The starting design is a 66-residue helical minibinder that rests its first two helices against a Rieske 2Fe-2S domain-containing protein from a Chloroflexota bacterium.

Target sequence: MEVTNVSARVGGSNDVKEGHMRVFDVAGTNVNVANANGHLYGFDDTCTHMGCSLANGRLTGTVVTCACHGSQFDVTSGAVLRGPAERPVRSRTVQVKGDDLFIDA

Starting binder: MMSIEELADFFIEKLLEADDPDEARRKMRSIEENIEIAAEDYSPEEIEYLRRAIRRAFRIYLEELQ

Predicted starting complex, target first:
């Protein structure tokens, strides 16, 4: 079955605790959802430097630090805050609908 | 740049955030892939230490989750 809409249910609305990140598979892509200061932000989990998982990194406020080489990204926008990464990660819209968590593909 | 001991502690801390065995296995696989990428900045001996430390922690934690 082929799904072409832009939103997929990936889990429960409480699956990502404050200060934590969790990776969801959205149509074959690993999407990181970070709970920063009580707000959920979605972004592609692959660091744009060399492909390390950002979920294995450190979340400090709204800044994720990649464990591999220390690139930093703003989870609210996907923007690079510190290299060696040079390109942003793609942001993904995350929505809570009732008890369910949805991520746009 | 983290020392290899700090990196090991950090990866182990992230591993211990898993709530169930399947999540722990997914995290372990992801961490192992990250180690391959990070290896360019560390010596082979440091990478071997890192792998051994994390694999030991994974085995122990997986038993605790079951």
């Amino acid at each position: 079955m082929e799904v072409t809409n832009v939103s997929a249910r990936v889990g429960g609305s409480n699956d990502v605790k404050e200060g934590h990140m969790r990776v969801f598979d959205v149509a074959g892509t690993n999407v990181n959802v970070a709970n920063a200061n009580g707000h959920l932000y979605g972004f592609d989990d692959t660091c744009t430097h060399m492909g390390c998982s950002l979920a294995n990194g450190r979340l400090t406020g709204t800044v994720v630090t990649c464990a591999c080489h220390g690139s930093q990204f703003d989870v609210t926008s996907g923007a690079v805050l510190r290299g060696p990464a040079e390109r942003p990660v793609r942001s993904r819209t995350v929505q809570v609908k009732g008890d369910d968590l949805f991520i746009d593909a | 740049m983290m020392s290899i001991e700090e990196l090991a502690d950090f990866f182990i801390e992230k591993l211990l955030e898993a709530d169930d065995p399947d999540e722990a296995r997914r995290k372990m696989r992801s961490i192992e892939e990250n180690i391959e990428i990070a290896a360019e900045d560390y010596s082979p001996e440091e990478i071997e230490y890192l792998r051994r430390a994390i694999r030991r922690a994974f085995r122990i934690y997986l038993e605790e989750l079951q």

On the binder's helix 1, Phe10, Phe11 and Lys14 cover a target patch made of Asn56, Gly57, Arg58 and Ala67. Helix 2 runs from a salt bridge with target Arg22, past Asn56, to the loops carrying Met50, Cys52, Cys68 and His69. Every structure and outcome here is a computer model's prediction, not a measurement. Each trial makes one or two swaps in the template, meaning the best design so far, and is compared with it.

## Trial 1: position 17

The swap is glutamate 17 to glutamine, on helix 1, where the glutamate only grazes target His20. By the model, binding is about as likely as before, so the template stays. Gln17 settles against His20 and makes a backbone hydrogen bond with target Arg22, while binder Phe10 leaves target Ala67. The gains and the loss may cancel.

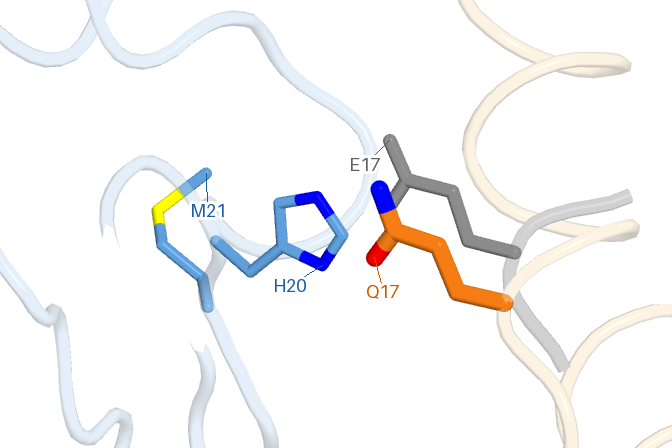
Glutamate 17 to glutamine, with the old side chain gray, the new one orange, and target His20 and Met21 blue. In every panel, a dashed line is a polar contact in that particular model; some don't hold up in repeat predictions, and the text doesn't count them.

## Trial 2: position 34

Next is asparagine 34 to aspartate, on helix 2. The asparagine lies against target Cys52 and Cys68 and hydrogen bonds to the Ser53 backbone. The model finds this variant far more likely to bind, and it becomes the template.

Asp34 keeps those contacts and adds a hydrogen bond to target Asn56, as does binder Lys27. Binder Ala38 and Glu40 lose their hold on target Cys68 and His69, respectively. Aspartate has nearly the shape of asparagine but offers two accepting oxygens, which probably lets it engage Ser53 and Asn56 together.

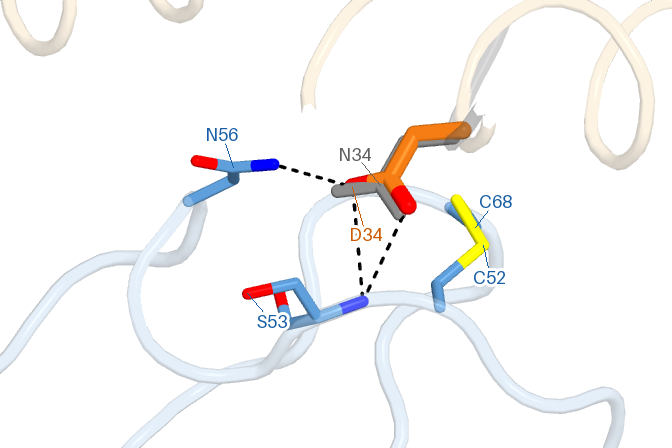
Asparagine 34 to aspartate, among target Cys52, Ser53, Asn56 and Cys68.

## Trial 3: position 30

Serine 30 to threonine alters a helix 2 residue that hydrogen bonds to target Asn56. Predicted binding becomes far less likely, and serine stays. Thr30 still makes the bond, and the only contact lost is a distant one, between binder Met2 and target Ala67. The contacts hardly explain such a drop, though the extra methyl may crowd a tight site or suit the helix poorly.

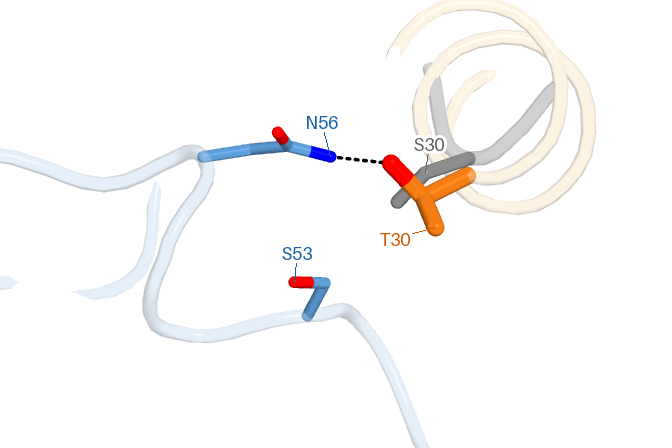
Serine 30 to threonine, beside target Ser53 and Asn56.

## Trial 4: positions 17 and 41

Two swaps come together: glutamate 17 to aspartate and aspartate 41 to histidine. In this template Glu17 rests on target His20, and Asp41, on helix 2, hydrogen bonds to target His69. The pair is far less likely to bind, by the model, and is dropped.

The shorter Asp17 scarcely reaches His20, while His41 keeps the bond to His69 and also leans on it. Binder Ala38 regains target Cys68, but Lys27 loses target Asn56. The weakened His20 and Asn56 contacts may matter, though neither swap can be blamed alone.

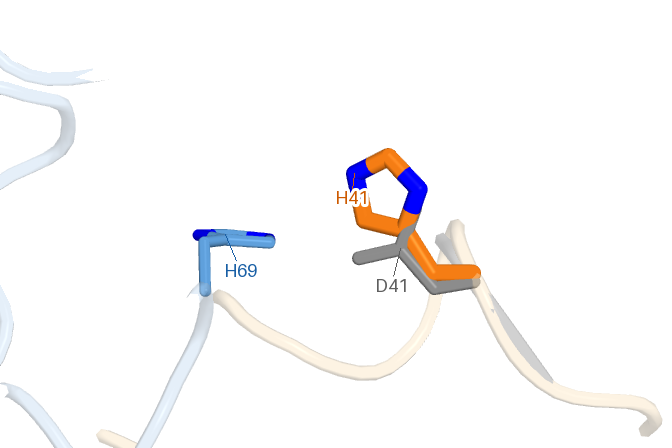
Aspartate 41 to histidine, next to target His69.

## Trial 5: positions 30 and 38

This trial combines serine 30 to aspartate with alanine 38 to valine, both on helix 2. The serine bonds to target Asn56, and the alanine just brushes target Cys68. The model rates binding far less likely, so neither is kept.

Val38 makes fuller contact with Cys68, but Asp30 gives up the Asn56 bond and sits near target Asp45. Binder Met2 and Lys27 also lose target Ala67 and Asn56. Repulsion between the aspartates and the missing hydrogen bonds are plausible causes, although the swaps are not separated.

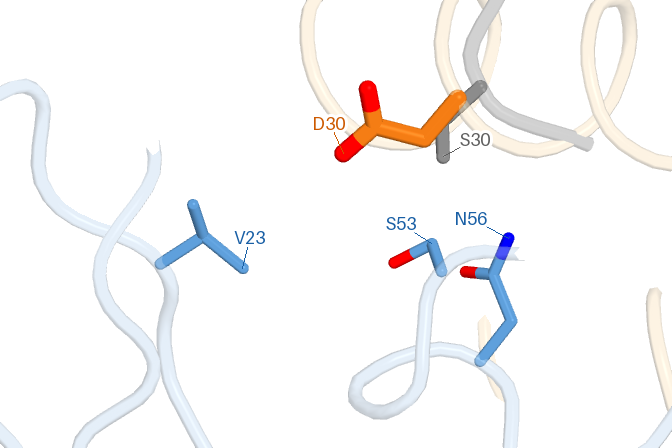
Serine 30 to aspartate, with target Val23, Ser53 and Asn56.

## Trial 6: position 19

Aspartate 19 to glutamate lengthens a residue in the loop between helices 1 and 2, which forms a salt bridge with target Arg22. The predicted chance of binding is essentially unchanged, and the template stands. Glu19 reaches target Lys17 as well as Arg22. An extra salt bridge may be worth little where water competes for the charges.

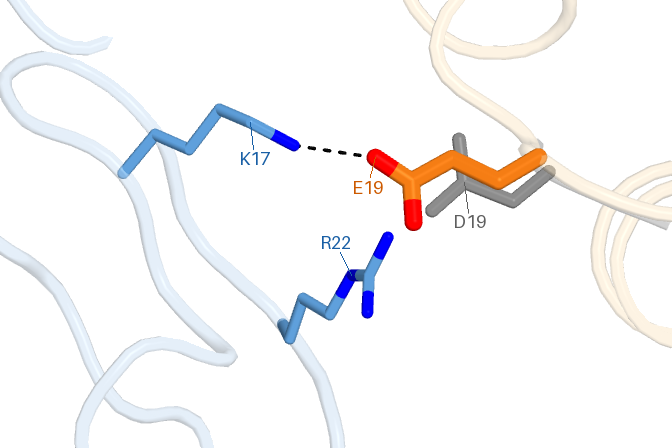
Aspartate 19 to glutamate, near target Lys17 and Arg22.

## Trial 7: position 38

Here the swap is alanine 38 to isoleucine, where the small methyl group hardly reaches target Cys68. This design is more likely to bind, by the model, and takes over as the template. Ile38 sits against Cys68, although binder Met2 slips off target Ala67. The larger nonpolar side chain probably fills spare room. Valine also reaches Cys68 in trial 5, where Asp30 may mask any benefit.

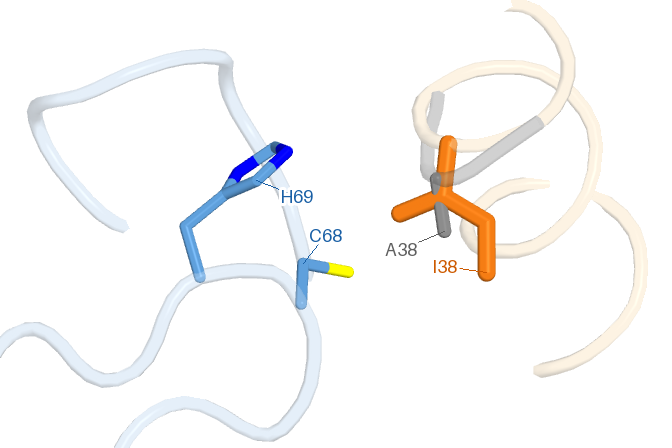
Alanine 38 to isoleucine, beside target Cys68 and His69.

## Trial 8: positions 10 and 34

The swaps are phenylalanine 10 to tyrosine and aspartate 34 to glutamate. Phe10 lies on target Gly57, Arg58 and Ala67, while Asp34 touches Cys52 and Cys68 and bonds to Ser53 and Asn56. Binding is far less likely in the model, and both are discarded.

The variant cannot be placed reliably on the target, so there are no new contacts to read. Either the added hydroxyl or the longer acid could disturb a close fit.

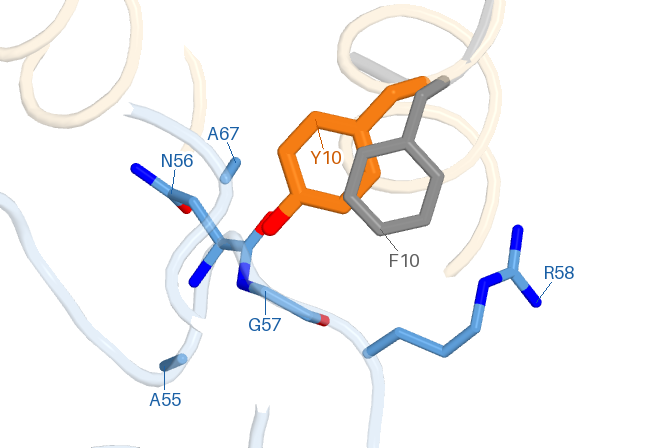
Phenylalanine 10 to tyrosine, overlaid on the template's pose, with target Ala55, Asn56, Gly57, Arg58 and Ala67.

## Trial 9: positions 19 and 30

Aspartate 19 to tyrosine is paired with serine 30 to threonine. Asp19 now bridges to target Lys17 and Arg22, and Ser30 bonds to target Asn56. The model judges the result far less likely to bind, leaving the template as it is.

Tyr19 rests on Lys17 without either salt bridge, binder Arg26 ends up near the similarly charged Arg22, and Thr30 keeps its bond. Given trial 3, threonine could account for the drop alone, so the tyrosine's share is unknown.

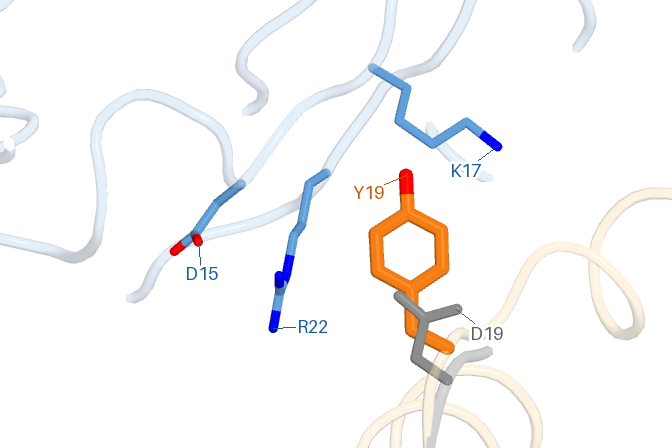
Aspartate 19 to tyrosine, near target Asp15, Lys17 and Arg22.

## Trial 10: positions 2 and 13

This trial changes methionine 2 to phenylalanine and glutamate 13 to asparagine. Met2, just ahead of helix 1, skims target Ala67, and Glu13, within that helix, forms a salt bridge with target Arg58. The variant is predicted to be less likely to bind and is set aside.

Phe2 gains contact with Ala67, but Asn13 has no lasting partner, and binder Lys27 loses a hydrogen bond to the target's Ala55 backbone. The polar losses may outweigh the new packing, though neither swap is tested alone.

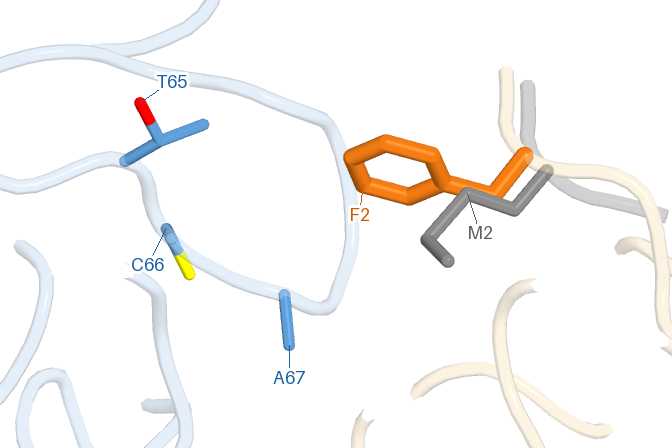
Methionine 2 to phenylalanine, by target Thr65, Cys66 and Ala67.

## Trial 11: position 14

Lysine 14 to threonine shortens a helix 1 side chain that lies along target Asn56 and bonds to the Gly57 backbone. By the model, binding becomes less likely, so lysine remains.

Thr14 still touches Asn56 and bonds to that residue's backbone instead. Binder Met2 regains target Ala67, but Lys27 loses its bonds to Ala55 and Asn56. Threonine seems too short to reach Gly57 and may unsettle the neighboring network.

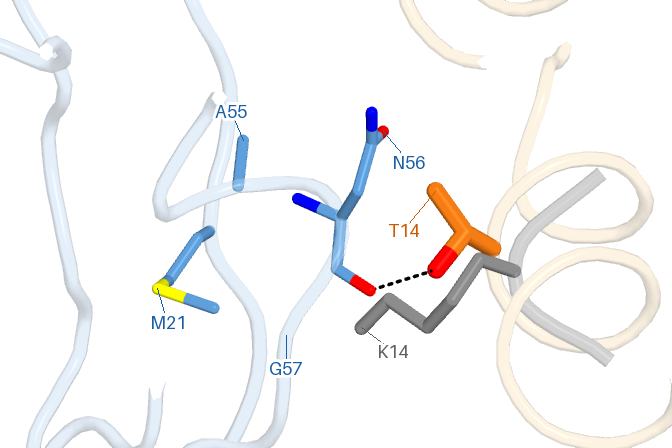
Lysine 14 to threonine, with target Met21, Ala55, Asn56 and Gly57.

## Trial 12: position 33

Glutamate 33 to arginine reverses a charge on helix 2, at a position with no consistent target contact. The model sees binding as about equally likely, and the swap is not carried forward. Arg33 finds no steady partner either, which probably explains the indifference.

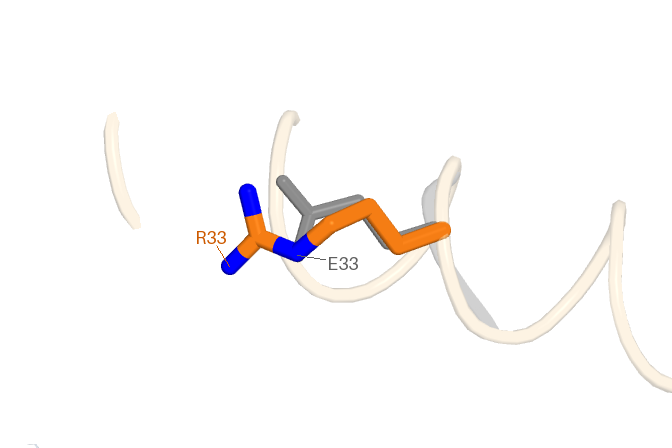
Glutamate 33 to arginine, with no target residue close enough to show.

## Trial 13: position 19

Aspartate 19 to glutamate returns, this time in a template where the aspartate already pairs with target Lys17 and Arg22. The modelled likelihood of binding holds level, and aspartate stays. Glu19 makes the same two salt bridges, suggesting that this loop accommodates an acid of either length.

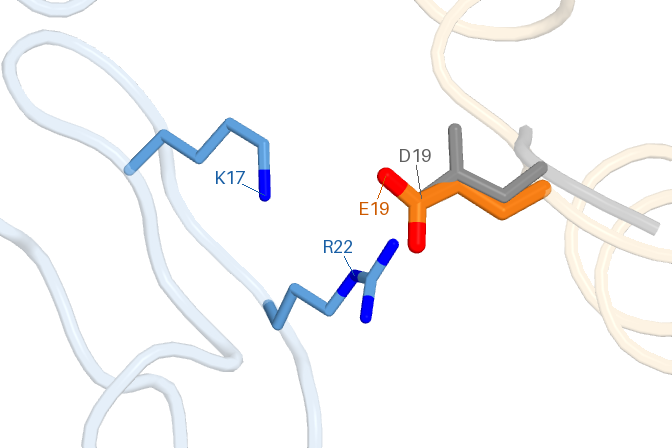
Aspartate 19 to glutamate, alongside target Lys17 and Arg22.

## Trial 14: positions 10 and 60

Phenylalanine 10 to methionine comes with isoleucine 60 to lysine. Phe10 covers target Gly57, Arg58 and Ala67, while Ile60, on helix 3, has no regular contact with the target. Together the swaps make binding more likely, by the model, and both enter the template.

Met10 touches the same three residues, and Lys60 stays off the interface. Flexible methionine may fit the patch better than a rigid ring, but the contacts do not reveal which swap helps.

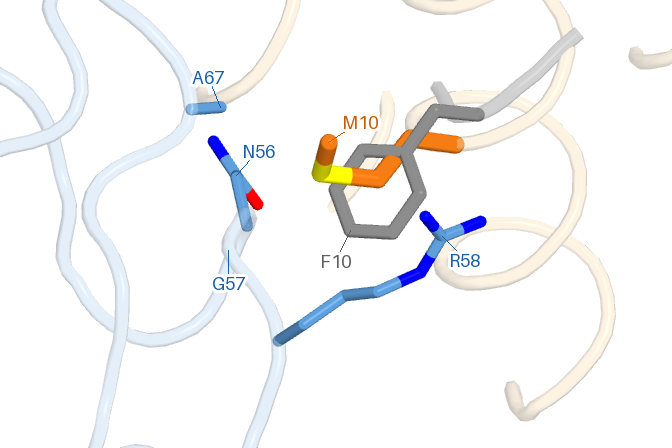
Phenylalanine 10 to methionine, with target Asn56, Gly57, Arg58 and Ala67.

## Trial 15: position 61

Tyrosine 61 to arginine changes another helix 3 residue lacking a steady target partner. The variant is about as likely to bind as the template, the model says, so tyrosine is retained. Arg61 does not engage the target either, presumably because it lies outside the binding face.

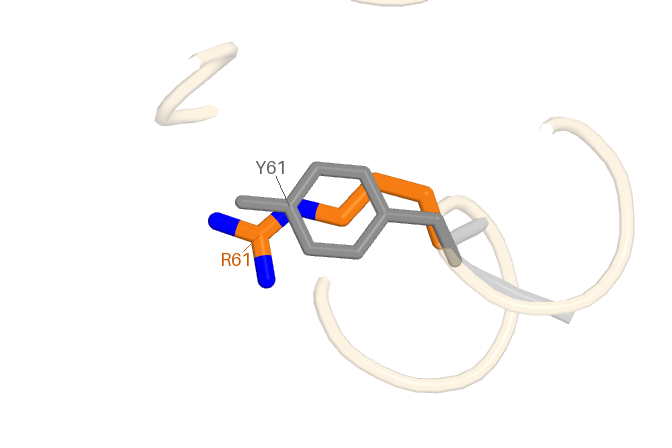
Tyrosine 61 to arginine, with no target residue near enough to draw.

## Trial 16: position 34

Aspartate 34 to tyrosine puts an aromatic ring where the acid meets target Cys52 and Cys68 and bonds to Ser53 and Asn56. The model makes this design far less likely to bind, and Asp34 stays. No trustworthy pose emerges. The ring is probably too bulky for the site and unable to reproduce the carboxylate's hydrogen bonds.

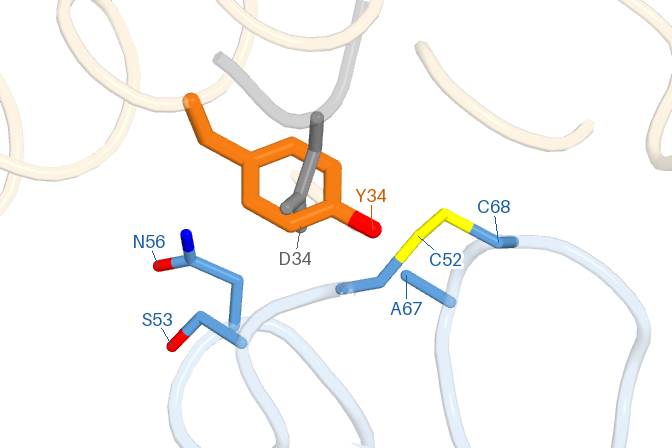
Aspartate 34 to tyrosine, with target Cys52, Ser53, Asn56, Ala67 and Cys68.

## What this target wants

The best design overall is: MMSIEELADMFIEKLLEADDPDEARRKMRSIEEDIEIIAEDYSPEEIEYLRRAIRRAFRKYLEELQ

It carries asparagine 34 to aspartate, alanine 38 to isoleucine, phenylalanine 10 to methionine and isoleucine 60 to lysine. By the model it is far more likely to bind than the start, and its interface is predicted with confidence.

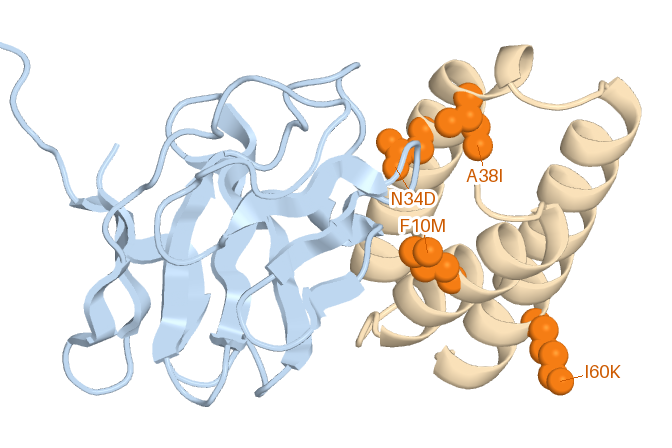
The final complex, with the target pale blue, the binder pale orange, and side chains that differ from the start as orange spheres.

The predictions favor a binder organized around target Asn56, with Lys27, Ser30 and Asp34 hydrogen bonding to it and Phe11 and Lys14 lying against it. Of the residues tried, compact aspartate does best at 34, serine at 30, and lysine, long enough to reach the Gly57 backbone, at 14.

Around that center, the favored design uses nonpolar side chains: Leu7, Met10 and Phe11 over target Ala67, Ile37 on Met50, Gly51 and Cys52, and isoleucine rather than alanine at 38 against Cys68. Acids line the rim, with Glu13 at target Arg58, Glu17 at His20, Asp19 and Glu23 at Arg22, and Asp41 at His69.

Lengthening the acid at 19 or placing arginine at 33 or 61 brings no predicted gain. The model argues most clearly against threonine at 14 or 30 and a bulky ring at 34. On the weaker evidence of paired swaps, it also disfavors an acid at 30, a longer acid at 34, and giving up the rim's salt bridges.